The target is a TfoX/Sxy family protein from Mycobacteriales.

Target sequence: MGYTAEQLRVLVAACEQFRDSQAPPGYRDGLALCLIDSLQSTGVTYSSVENVVARYRSYRREQCGDPNRDGVPELLATFDELDGPHGWAQKIGNNNRTSTRSGVLKSQAIQDAARVLHEAGIETAADLREAAQDEAHLAD

Starting nanobody binder, numbered sequentially rather than by an antibody scheme: EVQLVESGGGLVQTGDSLRLSCAASGSSFDDYRYAWFRQAPGKQRELVARVYRNGIALYADFAKVRFTISRDTAKQTVYLQMSSLRPEDTAVYYCAVSRNGVKYWGQGTQVTVSS

Predicted structure:
Amino acid sequence: MGYTAEQLRVLVAACEQFRDSQAPPGYRDGLALCLIDSLQSTGVTYSSVENVVARYRSYRREQCGDPNRDGVPELLATFDELDGPHGWAQKIGNNNRTSTRSGVLKSQAIQDAARVLHEAGIETAADLREAAQDEAHLAD
Amino acid sequence: EVQLVESGGGLVQTGDSLRLSCAASGSSFDDYRYAWFRQAPGKQRELVARVYRNGIALYADFAKVRFTISRDTAKQTVYLQMSSLRPEDTAVYYCAVSRNGVKYWGQGTQVTVSS
Repeated sequence: MGYTAEQLRVLVAACEQFRDSQAPPGYRDGLALCLIDSLQSTGVTYSSVENVVARYRSYRREQCGDPNRDGVPELLATFDELDGPHGWAQKIGNNNRTSTRSGVLKSQAIQDAARVLHEAGIETAADLREAAQDEAHLAD
Repeated sequence: EVQLVESGGGLVQTGDSLRLSCAASGSSFDDYRYAWFRQAPGKQRELVARVYRNGIALYADFAKVRFTISRDTAKQTVYLQMSSLRPEDTAVYYCAVSRNGVKYWGQGTQVTVSS
């Protein structure tokens, strides 16, 4: 509801950046990891982001899932299981916000981005790759 | 399997409007992302517009002002409304749908814009 076409394009591009040869393990097929990393990365140390990703992986493995292949449905399910963005922040995320005073919890931003992708029909890394490839030529 | 049938192409004059239609068959119409592409003779196929499942639309620069992509779930149809047509818009226009990283193509409809 709140995303513009440009905001969606920027989100898709941010997630697609993990496809190069320097991408962390599991990011090629794990759209959930890409979303978490992208939204957690602003204004923080890299170790802080790594810790959130590690806790997400641990949580999903405890549920007998494969976090390296999680897409949008699996990520959104973790928010439901953990009673929304606040519970998610406590179990997996942290208390960082998108801006100091008027921002939201980064966990809320992750949930919002996942919902937009779901509504757009981008559920998996393969979906995101297909969309990003078509859109790569729009500025040219 | 999805089948796409484009229609609405034809010969028009510079400045005219034209609406292309793409009828999609299949029980999964709402799950697809839709796009229009075009290919002029001797050129690469290029994206004209894309509409996501939630209605967000993206356009190539040449299309941003003059073209509108839309979808009608009840009719299982995707449209490309083209206005202020120019000879440079002459091409075969293709409908495409995407799901699960796979793209399916229609057979195309010819649009010819004369001066």

Every complex here is modelled, and every binding outcome is predicted from those models rather than measured.

## Round 1: Asn100Tyr

Q: In the binder's CDR3 loop, Asn100 hydrogen-bonds through its backbone to target Asp127. What does Asn100Tyr do?

A: It is computed to be strongly unfavorable, so the starting design remains the current lead. No reliable binding pose emerges. Even a backbone contact may depend on a side chain that suits the loop's shape.

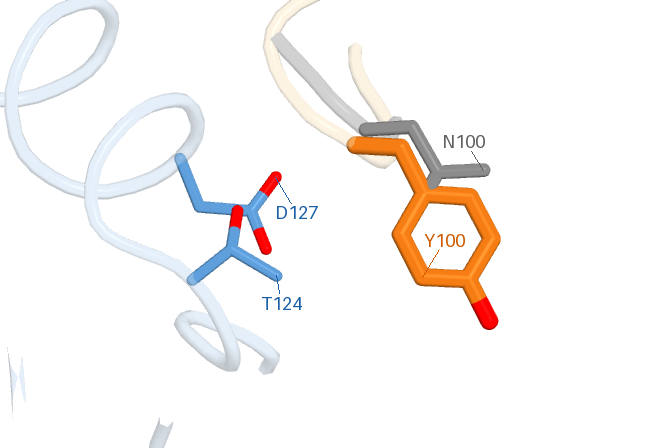
Asn100Tyr is shown with the old side chain in gray, the new one in orange, and target Thr124 and Asp127 in blue. Each close-up shows one of several predicted models, with close polar atoms joined by dashes; the text counts only contacts that most of the models share.

## Round 2: Lys103His

Q: The binder's CDR3 Lys103 rests against target Glu130 and forms salt bridges with it and Asp134. How does Lys103His fare?

A: This mutation is computed to be highly unfavorable, and the binder's placement becomes uncertain. Histidine is shorter and mostly neutral, so it probably cannot bridge those carboxylates.

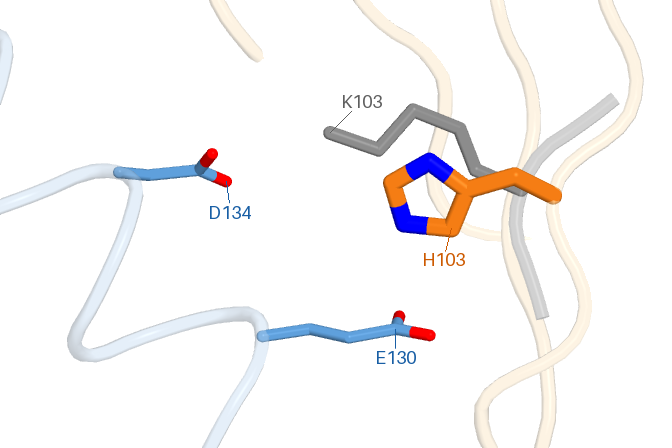
Lys103His is shown with target Glu130 and Asp134.

## Round 3: Gly101Ser

Q: The backbone of binder Gly101, in CDR3, hydrogen-bonds to target Asp127. What follows from Gly101Ser?

A: The change is computed to be sharply unfavorable, leaving no dependable pose. The loop may need glycine's unusual backbone angles, or lack room for a side chain.

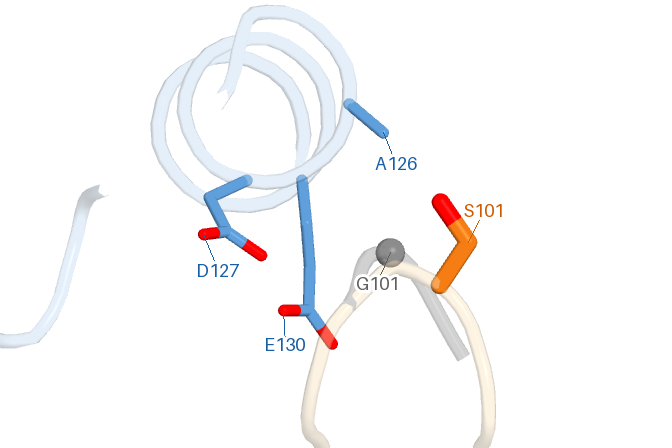
Gly101Ser appears with target Ala126, Asp127 and Glu130.

## Round 4: Arg33Met

Q: In CDR1, binder Arg33 forms salt bridges with target Asp127 and Glu130 and hydrogen-bonds to the backbone of target Gly121. What happens with Arg33Met?

A: It is computed to be unfavorable by a wide margin, with no trustworthy contacts to inspect. Methionine may occupy space beside the acidic residues without offering them a polar partner.

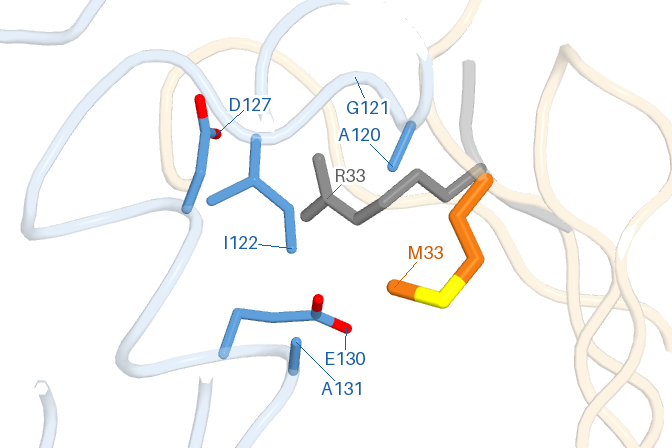
Arg33Met, laid onto the earlier design's pose, appears with target Ala120, Gly121, Ile122, Asp127, Glu130 and Ala131.

## Round 5: Arg33His

Q: Arg33His puts a polar ring where the binder's arginine reaches target Gly121, Asp127 and Glu130. How does it compare with the current lead?

A: Histidine is also computed to be strongly unfavorable, and the pose is unresolved. Like methionine, it may bring bulk to this spot without a compensating charge.

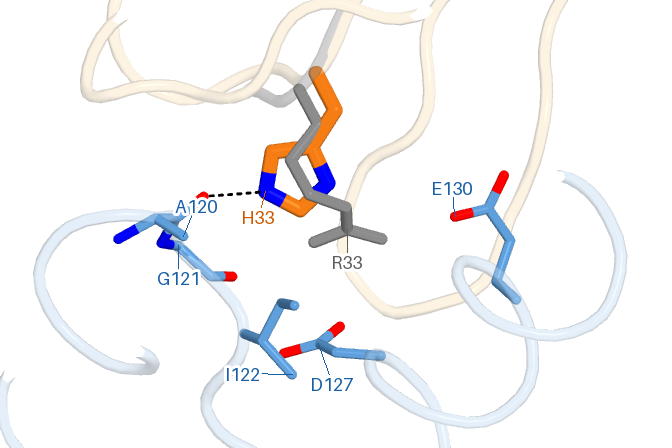
Arg33His is shown with target Ala120, Gly121, Ile122, Asp127 and Glu130.

## Round 6: Tyr52Met

Q: The binder's CDR2 Tyr52 nestles against target Leu8, Ala120 and Ile122 and hydrogen-bonds to target Glu135. What comes of Tyr52Met?

A: The swap is computed to be very unfavorable, and the binder cannot be placed reliably. Methionine is hydrophobic, but probably cannot replace both the ring's broad surface and the hydroxyl's hydrogen bond.

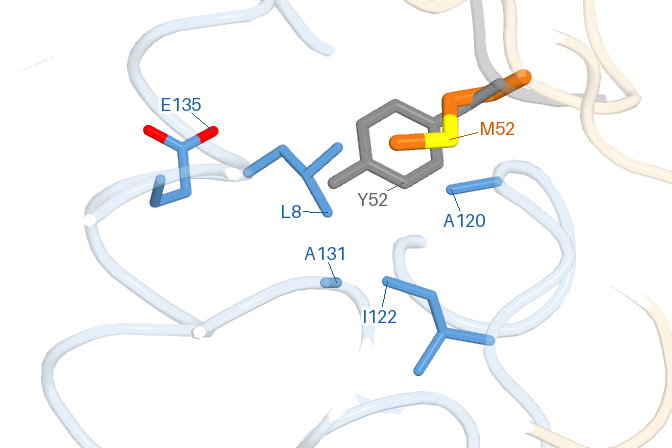
Tyr52Met appears with target Leu8, Ala120, Ile122, Ala131 and Glu135.

## Round 7: Ser98Tyr

Q: Binder Ser98, in CDR3, touches target Glu130 and hydrogen-bonds to it. What is the effect of Ser98Tyr?

A: The effect is computed to be heavily unfavorable, with no credible pose. Tyrosine keeps a hydroxyl but carries it much farther out, likely overshooting the glutamate or crowding its neighbors.

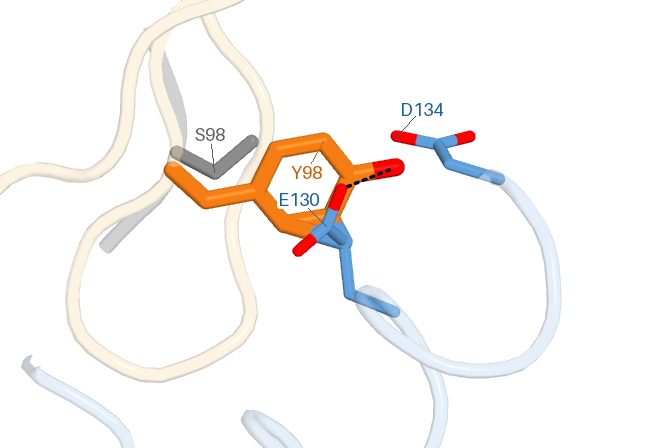
Ser98Tyr is shown with target Glu130 and Asp134.

## Round 8: Arg33Pro

Q: Binder Arg33 bonds to target Gly121, Asp127 and Glu130. What does Arg33Pro, with its compact ring, do?

A: It is computed to be favorable, and this variant becomes the current lead. Pro33 gives up arginine's bonds and only grazes target Ala120. Elsewhere, binder Arg50 gains contact with target Ala131, binder Asn100 loses its backbone hydrogen bond to target Asp127, and binder Lys103 stops resting against target Glu130 while keeping its salt bridges.

These contacts do not explain the gain. Proline may steady the backbone while avoiding the bulk of methionine or histidine. Those earlier losses therefore probably reflect more than missing salt bridges.

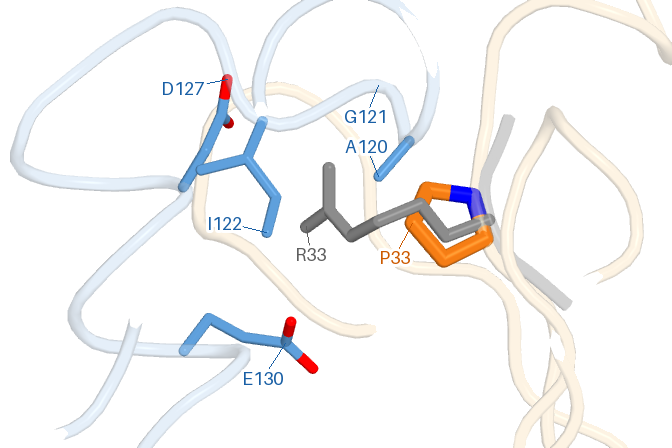
Arg33Pro appears with target Ala120, Gly121, Ile122, Asp127 and Glu130.

## Round 9: Asp30Ser

Q: The binder's CDR1 Asp30 has no persistent contact with the target. What happens when Asp30Ser is added?

A: The addition is computed to be favorable, so the current lead now carries Asp30Ser+Arg33Pro. Ser30 makes no lasting contact either, leaving the cause open. Removing a negative charge may ease long-range repulsion from this acidic target surface.

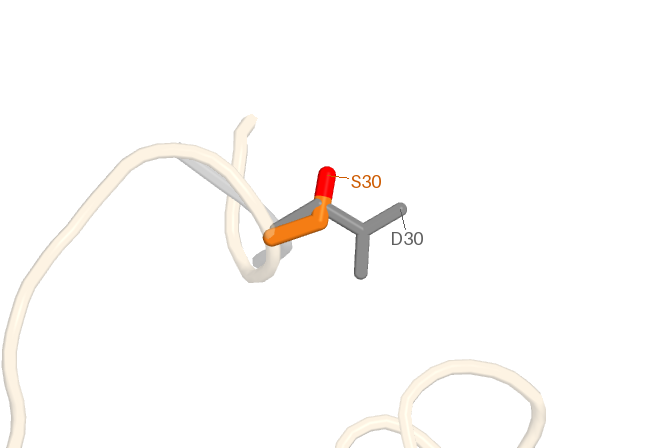
Asp30Ser is shown with no target residue near enough to draw.

## Round 10: Asn54Arg

Q: In CDR2, binder Asn54 lies against target Glu119 and Ala120, sharing a backbone-to-backbone hydrogen bond with the glutamate. How does Asn54Arg fare?

A: It is computed to be strongly unfavorable, and no convincing pose is found. A nearby acid does not guarantee a salt bridge, and the long arginine may disturb the turn that brings the backbones together.

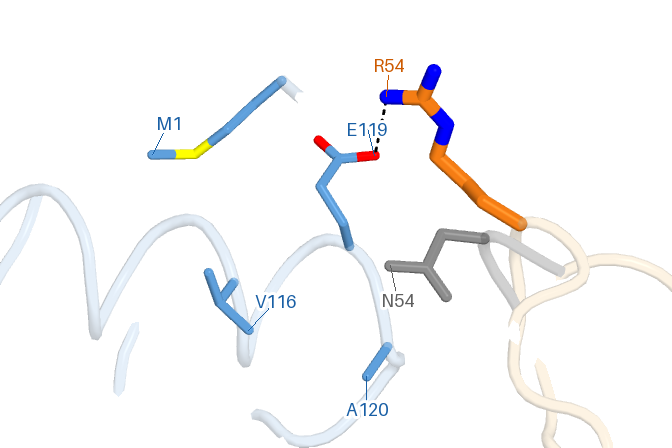
Asn54Arg appears with target Met1, Val116, Glu119 and Ala120.

## Round 11: Gly101Ile

Q: Binder Gly101 retains its backbone hydrogen bond to target Asp127 in the current lead. What does Gly101Ile bring?

A: Isoleucine is computed to be highly unfavorable, with the binder's position left in doubt. As with serine, the added side chain may crowd the site or restrict the backbone.

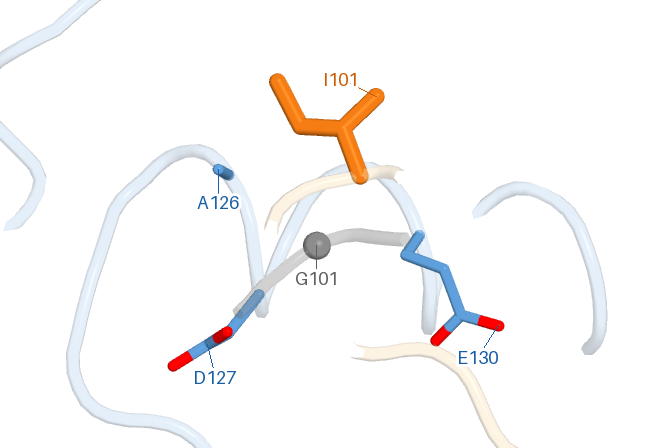
Gly101Ile, superimposed on the earlier design's pose, is shown with target Ala126, Asp127 and Glu130.

## Round 12: Asn100Arg

Q: Binder Asn100 now only brushes target Ala126 and Asp127. What results from Asn100Arg?

A: The result is computed to be very unfavorable, and no new contacts can be trusted. Asparagine's faint contacts hardly explain this. Taken with the tyrosine result, it suggests a role in shaping CDR3.

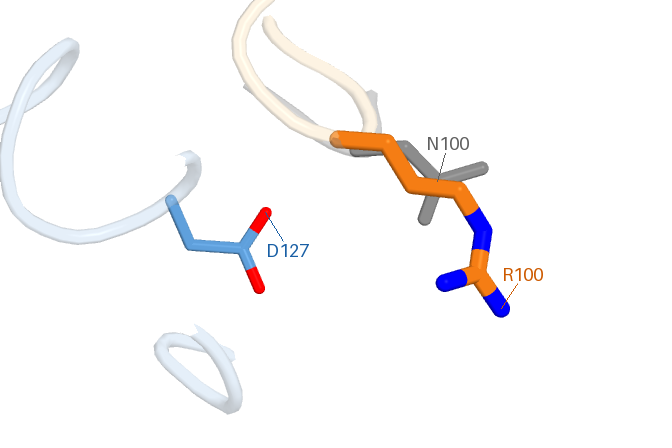
Asn100Arg appears with target Asp127.

## Round 13: Arg53Ser

Q: The binder's CDR2 Arg53 hydrogen-bonds to the backbones of target His118 and Ala120, the latter through its own backbone. It also lies along target Ala120 and Gly121 and forms a salt bridge with target Glu123. What does Arg53Ser do?

A: It is computed to be sharply unfavorable, yielding no reliable pose. Serine could in principle keep the bond between backbones, so the loss likely reflects arginine's reach and charge.

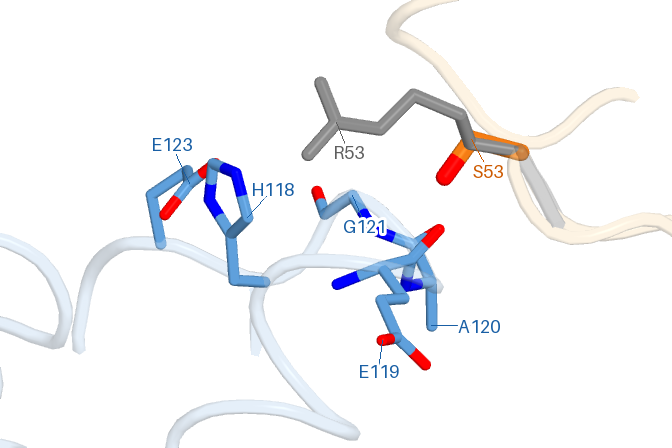
Arg53Ser, laid onto the earlier design's pose, appears with target His118, Glu119, Ala120, Gly121 and Glu123.

## Round 14: Gly101Tyr

Q: Gly101Tyr adds an aromatic ring where the binder's backbone bonds to target Asp127. How does the design respond?

A: This mutation is computed to be heavily unfavorable, and the arrangement of the complex is unclear. Small polar, branched and aromatic replacements all lose, which points to a need for glycine itself.

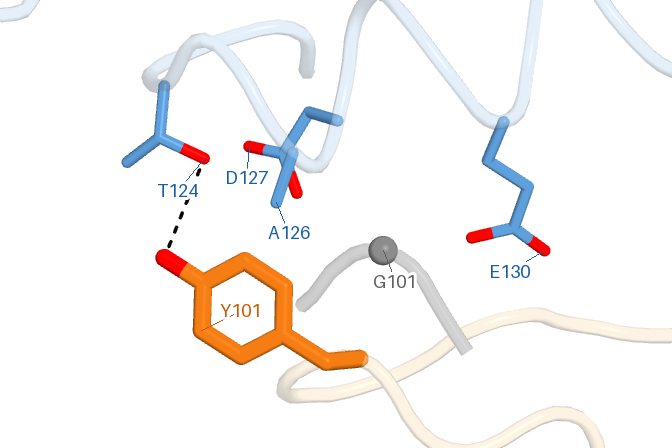
Gly101Tyr is shown with target Thr124, Ala126, Asp127 and Glu130.

## Round 15: Tyr52Pro

Q: Binder Tyr52 now contacts target Ala131 as well as Leu8, Ala120 and Ile122, and still hydrogen-bonds to target Glu135. What follows from Tyr52Pro?

A: Proline here is computed to be strongly unfavorable, with no dependable placement. As with methionine, losing the aromatic ring and hydroxyl is the likely cost, and proline may also distort CDR2.

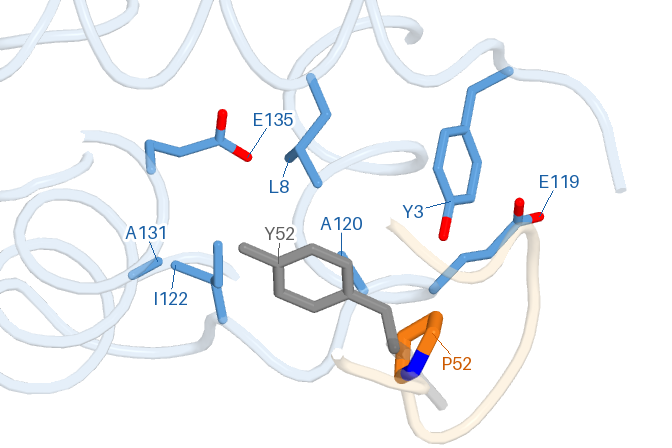
Tyr52Pro appears with target Tyr3, Leu8, Glu119, Ala120, Ile122, Ala131 and Glu135.

## Round 16: Pro33Arg

Q: Binder Pro33 lightly touches target Ala120 and Gly121. What happens when Pro33Arg restores the original residue, with Ser30 in place?

A: The reversal is computed to be unfavorable by a large margin, so proline stays. Arg33 recovers its salt bridges to target Asp127 and Glu130, and rests against target Gly121 while bonding to its backbone. Binder Lys103 again leans on target Glu130.

A richer set of contacts thus accompanies a worse prediction. This supports the inference that proline helps through shape or rigidity.

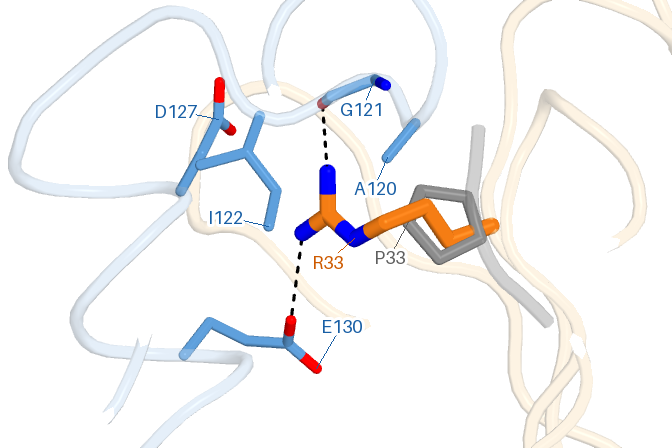
Pro33Arg is shown with target Ala120, Gly121, Ile122, Asp127 and Glu130.

## Round 17: Asn100Lys

Q: Asn100Lys places a flexible, positive side chain where the binder's asparagine skims target Ala126 and Asp127. How does it fare?

A: Lysine is computed to be highly unfavorable, and the pose remains uncertain. With tyrosine and arginine also losing, the loop seems to prefer the compact asparagine, a residue common in turns.

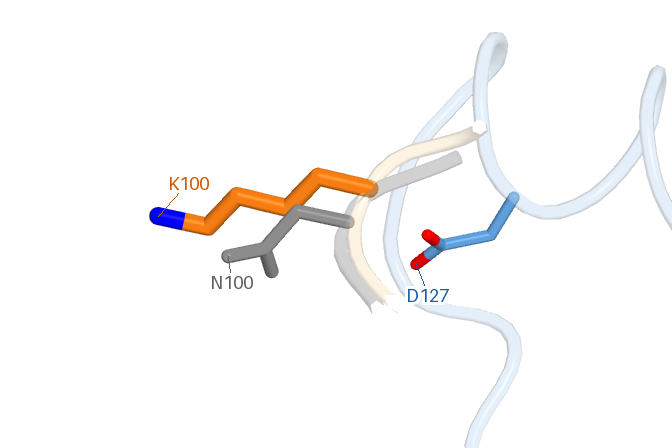
Asn100Lys appears with target Asp127.

## What the target wants

The best design overall is Asp30Ser+Arg33Pro. It is computed to be far more favorable than the start, and its predicted interface is moderately confident.

Its sequence: EVQLVESGGGLVQTGDSLRLSCAASGSSFSDYPYAWFRQAPGKQRELVARVYRNGIALYADFAKVRFTISRDTAKQTVYLQMSSLRPEDTAVYYCAVSRNGVKYWGQGTQVTVSS

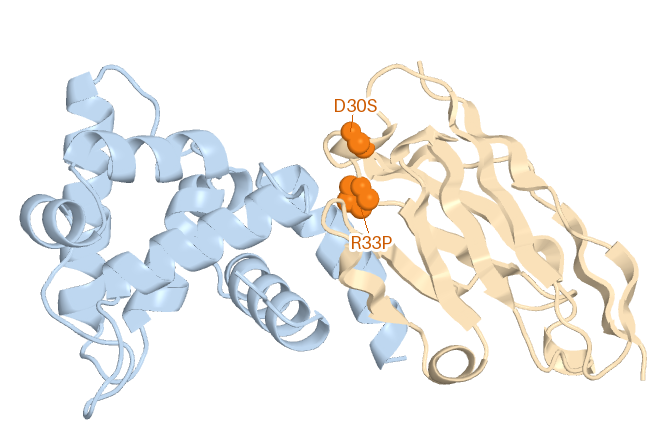
The whole final complex is shown with the target in pale blue, the binder in pale orange, and the Asp30Ser+Arg33Pro side chains as orange spheres.

The predictions favor a binder whose CDR2 covers the target's hydrophobic patch and follows the neighboring backbone. Binder position 52 suits an aromatic ring with a hydroxyl for target Glu135, position 53 a long positive side chain reaching target Glu123, and position 54 a compact asparagine beside target Glu119. Binder Leu47, Ile56 and Leu58 add hydrophobic contacts around target Ala5, Leu8 and Leu138, although no round tests them.

At the target's acidic helix, the predictions favor binder Lys103 pairing with target Glu130 and Asp134, which the untested binder Arg50 also reaches. The rest of the CDR3 contact does best with small residues: Ser98, Asn100 and Gly101. In the binder's CDR1, proline at 33 and serine at 30 are preferred despite making little or no contact.

The models argue against enlarging those small CDR3 residues, giving up binder Tyr52, Arg53 or Lys103, or placing methionine or histidine at 33. They also discourage adding positive charge merely because an acid is nearby: at binder positions 33, 54 and 100, it is computed to be unfavorable against the best design.